The starting design was a 118-residue nanobody (VHH) modelled against a two-component system response regulator from Candidatus Rokubacteria bacterium, or possibly one domain of that protein. Every structure and every verdict on binding here came from computation, not from experiment.

Target sequence: MARDIDVATKDPPTVCIVENDASLRRGLVRLVRGHRLTVEAFAWPGQVLRRLQAGQLHCAVLVLDIHLGKMSGFDLHDRLTQMGLSIPTIFMTGRDDTTSRERVRRLCAKAYLVKPFEDAALIGAIRMALKETR

Starting nanobody: EVQLQESGGGLVQAGGSLRLSCAASGSTISGYQVGWYRQAPGKQREVVAVINSDGIIYYVDSVKGRFTISRDNAKNTVYLQMNSLKPEDTAVYYCNVRSERYVGLNEWGKGTLVTVSS

A model of the two together, with the target as the first chain:
């Protein structure tokens, strides 16, 4: 019996990172992989949305920059929620403000990280979020 | 492990109706998101409709008002009622069962062909 199922999901849970700054994105990928976590990175919300629409988004945790250009990280999170996905989400921002803090709290995000942040803060947030995915 | 088998596809004239069924075996699907996706020749697979374990439903805009997804947890089965069919609905339709939170589970059926003639 051939499975047409994406059996790549037998691998450990995937951490998905959405960050449009290429240098930071590469650094985050190296950091997460260095802690023996499976990671996939996206530069633009459109890449995530294409995966979502095809039923091929395989994220156990989402690390999501708020400021991604035309579409914010909050807008992307809303689209995922519309499709019934409850992916534990960690928000990153280069700009901390009251509005962003309040929205993160209302969305029950797993963490809110203001750049620059310590490596341990991100890894700790990811590992905590992965526990709750179970 | 969940195994999925679609049925109910076929040839239908525009304006007609079909009802697709997806029988699940191997494990109960009651705690999962279930849904229907479709893939037309030469196109990327796209979501048609999904229904969460708590009953919340999403439809792609192109089928809203014409298609109805439902689930029968006692029969471990998912349905797609397709009314007012159009030639653009022609595709292979796939059943999907997946985790609402843990993306490690993501099981697909083999597909059933729906052809809508003008």

The nanobody sat on a surface made of loops and helix ends. Its framework residues Tyr37, Gln44, Arg45, Val47 and Trp108 gathered around target Gln53, Ala54 and Gly55. Gln33 in CDR1, with Asn52 and Tyr58 in CDR2, met target Met83 and Gly84, while CDR3 reached across target His58, Cys59 and Ser86. Most hydrogen bonds went to the target's backbone. Each variant was made by mutating the best nanobody so far, called the template, and was compared with it.

The first mutation, p.Gly104Ala, added a methyl group to a CDR3 glycine whose backbone hydrogen-bonded to target Thr9. The variant ranked better and became the template. Ala104 rested against Thr9 in place of that bond. A side chain here probably offered useful contact surface, and it may also have made the loop less flexible.

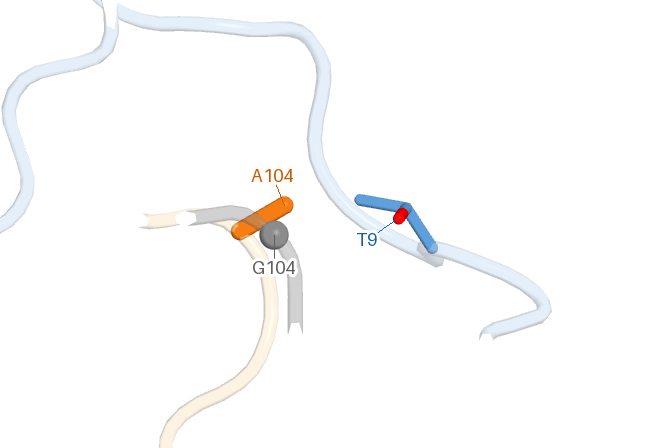
The p.Gly104Ala site beside target Thr9, with the old residue in gray, the new side chain in orange and the target in blue. In every panel, a dashed line is a polar contact in that particular model; some don't hold up in repeat predictions, and the text doesn't count them.

Next came p.Tyr58Trp/p.Tyr102Asn/p.Asn106Ser. In CDR2, Tyr58 lay against target Met83. In CDR3, Tyr102 touched target Pro13, Ala60 and Thr133, while Asn106 bonded to the backbone of target Gly55 and leaned on His58. This combination ranked better, and all three mutations were carried forward.

Trp58 stayed on Met83, Asn102 kept only Ala60, and Ser106 had no steady partner. Elsewhere, binder Arg101 gained a salt bridge to target Glu132, and binder Val103 paired its backbone with target Cys59 and touched Leu85. Binder Arg98 lost its bond to target Leu57, and Ala104 left target Thr9. Smaller side chains may have let CDR3 settle differently, although no single mutation could be credited.

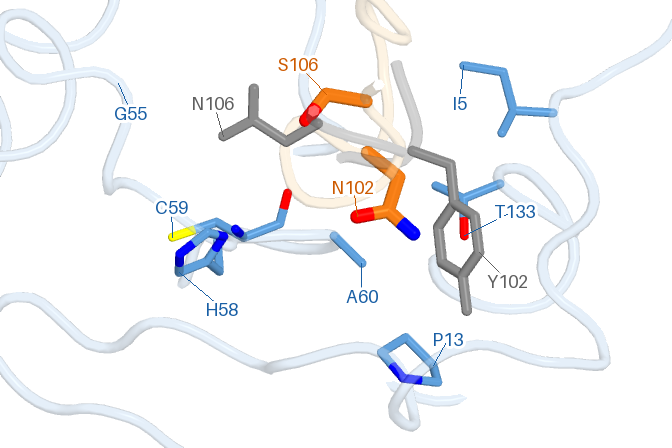
The p.Tyr102Asn/p.Asn106Ser mutations with target Pro13, Gly55, His58, Ala60 and Thr133.

The mutation p.Arg101Phe put an aromatic ring in place of the CDR3 arginine, which touched target Pro88 and paired with Glu132 but also lay near the positive charge of target Lys110. It ranked far worse, and the nanobody could no longer be placed reliably. Losing the salt bridge probably cost more than was gained by relieving the repulsion.

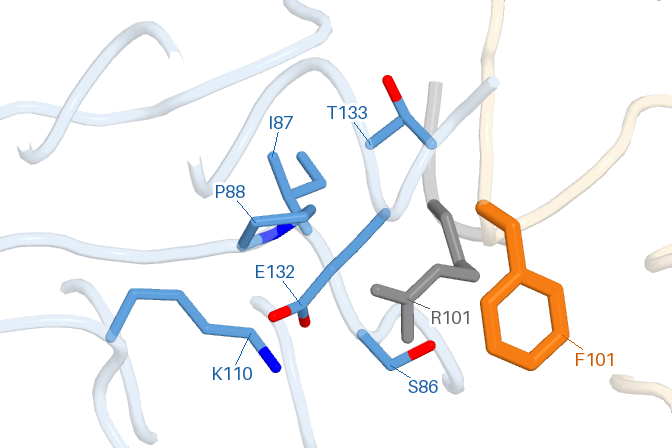
The p.Arg101Phe variant laid onto the template's pose, near target Pro88, Lys110 and Glu132.

In p.Tyr32Val/p.Ala104Asn, two loops changed together. Tyr32 in CDR1 touched target Ile5 and bonded to its backbone, and Ala104 in CDR3 by now lay against target His58. The pair ranked better and became the template.

Val32 still touched Ile5. Asn104 kept the His58 contact and added hydrogen bonds to target Thr14 and to the backbones of Pro12 and Cys59. Binder Glu1 also reached target Ala8, Arg98 bonded to the backbone of target Gly55, and Ser99 bonded to target Asp4. An asparagine amide can both donate and accept hydrogen bonds, which plausibly suited these exposed loops, but its effect was not separated from that of Val32.

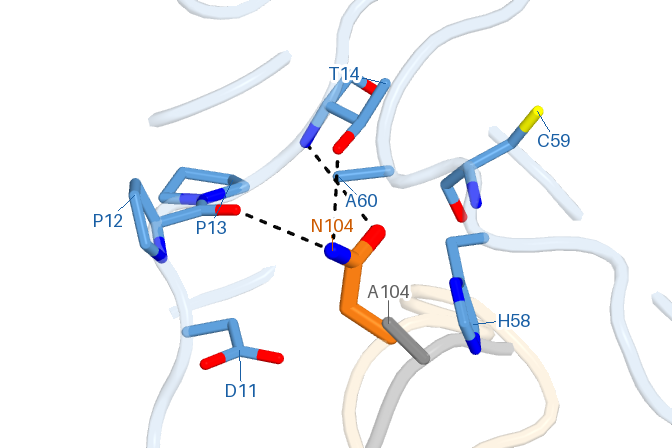
The p.Ala104Asn mutation among target Pro12, Thr14, His58 and Cys59.

The variant p.Ile56Glu/p.Arg101Asn altered a CDR2 isoleucine resting on target Gly84, along with the arginine beside target Pro88 and Glu132. It ranked far worse, with no dependable binding geometry. Neutral asparagine could not preserve the salt bridge, a likely cost shared with phenylalanine, and the new charge at binder position 56 may have added to it.

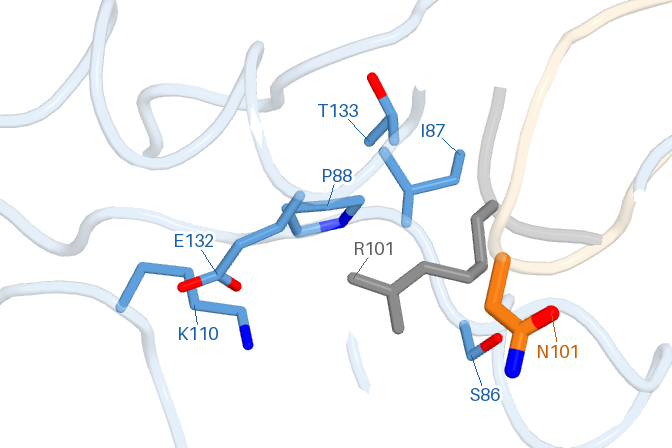
The p.Arg101Asn mutation overlaid on the template's pose, with target Pro88, Lys110 and Glu132.

With p.Asn52Asp, the change fell on a CDR2 residue that touched target Gly84 and hydrogen-bonded to its backbone. The result ranked far worse, and its position on the target was uncertain. Aspartate has nearly the shape of asparagine, but it is negatively charged and its side chain normally cannot donate a hydrogen bond. If Asn52 donated to a backbone carbonyl, the swap would have turned an attraction into a repulsion.

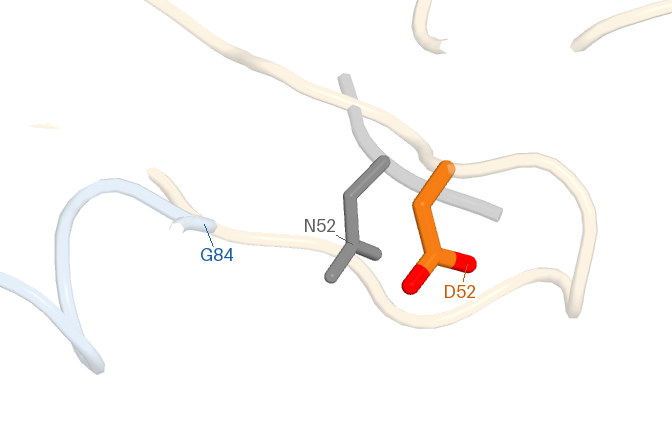
The p.Asn52Asp mutation next to target Gly84.

Both mutations in p.Asn102Leu/p.Ser106Asp lay in CDR3, where Asn102 contacted target Ala60 and Ser106 only grazed target Val7. This variant ranked far worse and yielded no trustworthy model of the complex. The old contacts did not explain so large a drop, and either the hydrophobic leucine or the added charge could have been responsible.

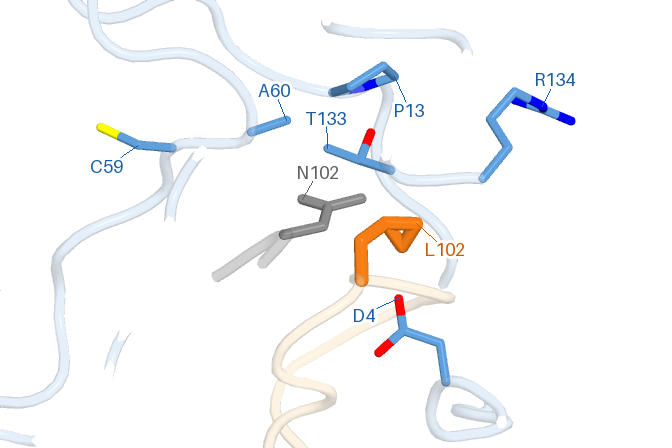
The p.Asn102Leu mutation placed on the template's pose, near target Pro13, Ala60 and Thr133.

On its own, p.Ile56Tyr set a large polar ring where the CDR2 isoleucine had met target Gly84. It ranked worse. Tyr56 touched target Gln82 and Gly84 and bonded to the Gln82 backbone. Binder Asn104 gained a bond to target Ala60, while Arg98 traded its bond to target Gly55 for contact with Leu85. These changes gave no clear reason for the decline, a reminder that extra contacts need not improve predicted binding.

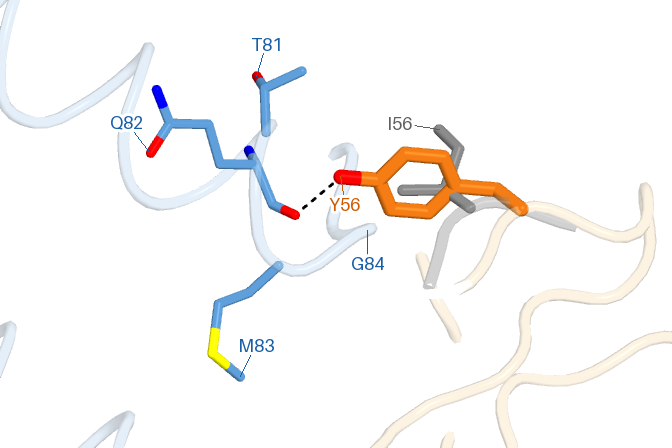
The p.Ile56Tyr mutation beside target Thr81, Gln82, Met83 and Gly84.

The variant p.Val32Ile/p.Asn104Val/p.Leu105Asn changed CDR1 and CDR3. Val32 touched target Ile5, Asn104 bonded to target Pro12, Thr14 and Cys59 while touching His58, and Leu105 lay against target Asp4. Together the mutations ranked far worse.

Ile32 kept the Ile5 contact and Asn105 bonded to the backbone of target Val7, but Val104 merely touched target Ala60. Binder Glu1 and Val2 also lost their backbone bonds to target Asp6, and Glu1 left target Ala8. Valine's side chain cannot form hydrogen bonds, so removing the Asn104 network was a likely contributor, though it was not tested alone.

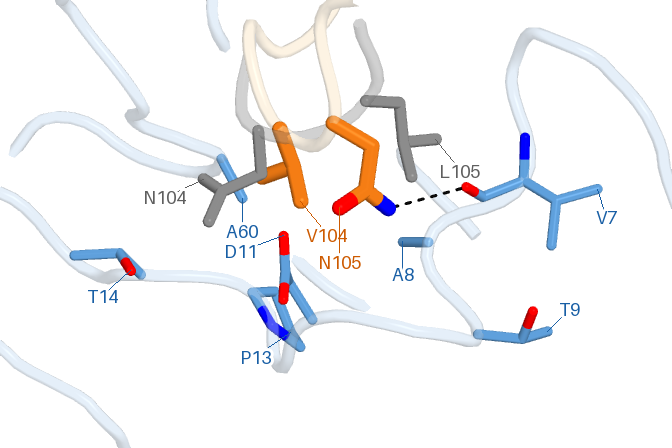
The p.Asn104Val/p.Leu105Asn mutations with target Val7, Pro13, Thr14 and Ala60.

In p.Ser27Gly/p.Ser99Glu, one serine came from CDR1, where it brushed target Ile5 and Asp6, and the other from CDR3, where it bonded to target Asp4. The variant ranked worse than the template. Gly27 just reached target Arg3, and Glu99 made only glancing contact with target Ile5 and Leu85. The binder's N-terminus again lost its contacts with target Asp6 and Ala8. An acid near Asp4 may have pushed that target segment away, although the flexible glycine could also have mattered.

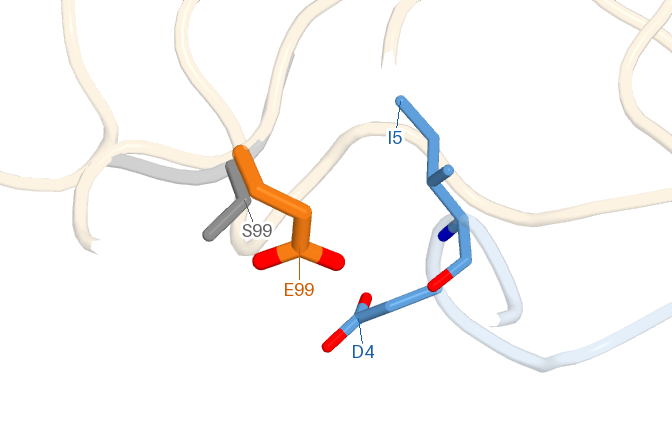
The p.Ser99Glu mutation near target Asp4 and Ile5.

The mutation p.Ile56Thr made the CDR2 side chain on target Gly84 smaller and more polar. This ranked worse. Thr56 had no lasting contact with the target, and nearby binder Asn52 lost both its hydrogen bond and its packing with Gly84. Taken with the tyrosine result, this suggested that isoleucine's size and hydrophobic shape suited the spot.

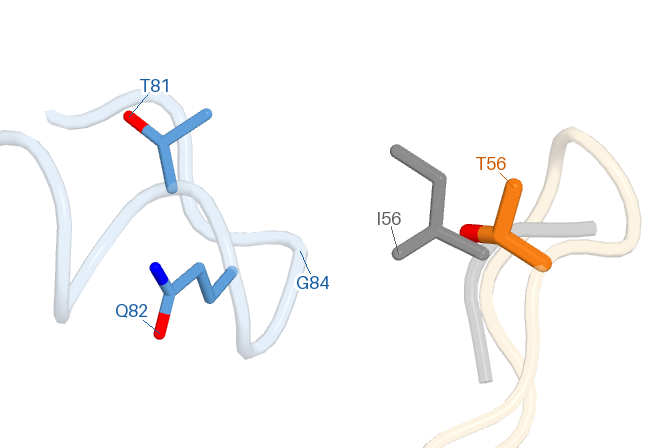
The p.Ile56Thr mutation with target Thr81, Gln82 and Gly84.

In CDR3, p.Ser99Ile replaced the serine bonded to target Asp4 with a branched hydrocarbon. The variant ranked far worse, and no convincing arrangement of the two proteins emerged. As with glutamate, the likely problem was that a larger side chain had replaced a small hydrogen-bond donor facing a carboxylate.

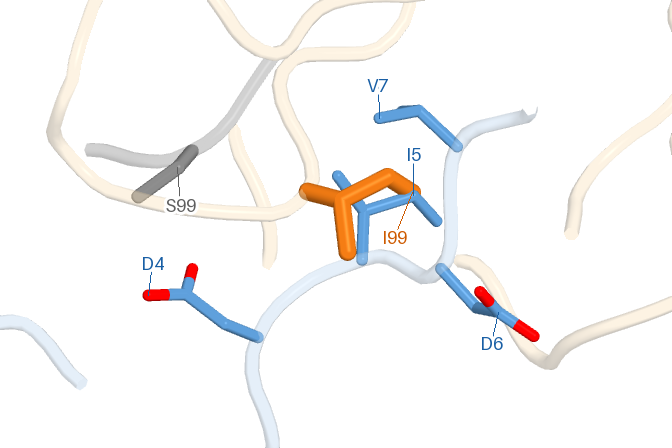
The p.Ser99Ile variant superimposed on the template's pose, beside target Asp4, Ile5, Asp6 and Val7.

The combination p.Ser27Arg/p.Arg101Ala/p.Glu107Tyr changed the arginine paired with target Glu132 and two peripheral residues. Ser27 in CDR1 skimmed target Ile5 and Asp6, and Glu107 in CDR3 skimmed target Val7 and Ala8. It ranked far worse and could not be positioned with confidence. This agreed with the other replacements of Arg101, though the accompanying mutations may have contributed.

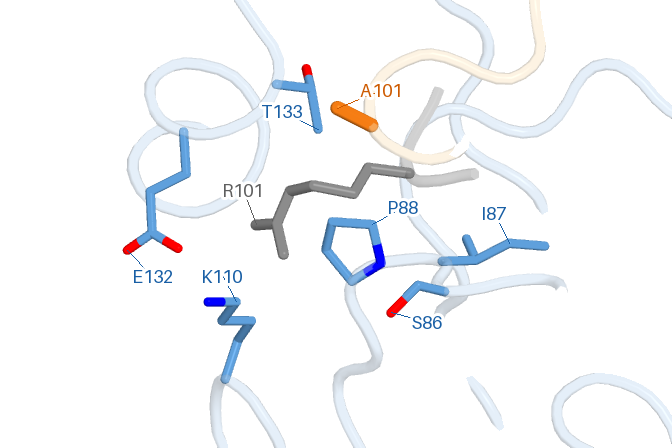
The p.Arg101Ala mutation facing target Pro88, Lys110 and Glu132.

With p.Ser99Pro/p.Asn102Pro, prolines replaced the CDR3 residues that bonded to target Asp4 and touched target Ala60. The pair ranked far worse, leaving the binding mode unresolved. Proline restricts the backbone and lacks an amide hydrogen, so the mutations may have distorted the loop as well as removing the serine hydroxyl.

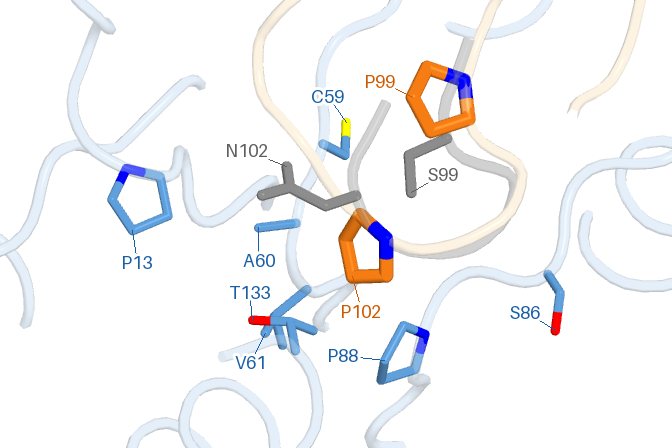
The p.Ser99Pro/p.Asn102Pro mutations with target Pro13, Cys59, Ala60 and Ser86.

The variant p.Thr28Trp/p.Glu100Ser/p.Glu107Phe introduced two aromatic rings and removed two acids. Thr28 in CDR1 lightly touched target Ile5. In CDR3, Glu100 paired backbone to backbone with target Ser86, and Glu107 grazed target Val7 and Ala8. It ranked far worse, without a reliable placement. Serine could in principle have kept the backbone bond, so the contacts left this result unexplained.

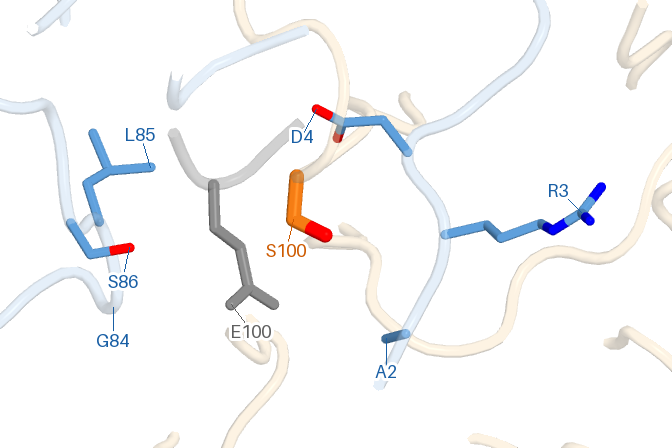
The p.Glu100Ser mutation laid onto the template's pose, near target Arg3, Asp4, Leu85 and Ser86.

The best design overall was p.Tyr32Val/p.Tyr58Trp/p.Tyr102Asn/p.Gly104Asn/p.Asn106Ser, with position 104 having passed through alanine. It ranked far better than the starting nanobody, and its interface was predicted with confidence.

Final nanobody: EVQLQESGGGLVQAGGSLRLSCAASGSTISGVQVGWYRQAPGKQREVVAVINSDGIIWYVDSVKGRFTISRDNAKNTVYLQMNSLKPEDTAVYYCNVRSERNVNLSEWGKGTLVTVSS

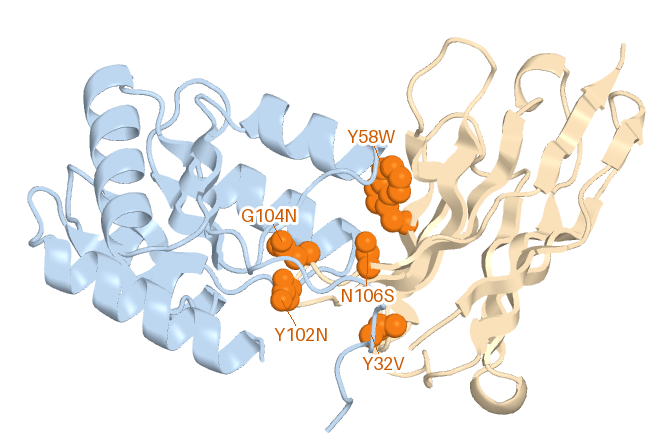
The whole final complex, with the target in pale blue, the nanobody in pale orange and the side chains that differ from the start as orange spheres.

Against this target, the predictions favored a CDR3 that hydrogen-bonded closely to exposed loops. Binder Glu100 and Val103 paired with the backbones of target Ser86 and Cys59. Around them, the preferred side chains were a small hydroxyl at position 99 for target Asp4, arginine at 101 for target Glu132, and an amide at 104 for target Pro12, Thr14 and Cys59. In CDR2, the predictions favored neutral Asn52 and a medium-sized hydrophobic residue, Ile56, at target Gly84.

Binder Trp58 on target Met83, Val32 on target Ile5, and the compact Asn102 and Ser106 also belonged to the favored design, although they, like Asn104, were only introduced in combinations. The framework covered target Gln53 to Gly55, and the binder's first two residues lay along target Ile5 to Ala8.

The predictions argued against replacing binder Arg101, enlarging Ser99, putting an acid at position 52, or using tyrosine or threonine at 56. More tentatively, they disfavored valine at 104 and prolines at 99 and 102. Overall, they favored keeping well-placed hydrogen-bond donors and the salt bridge over exchanging them for hydrophobic bulk.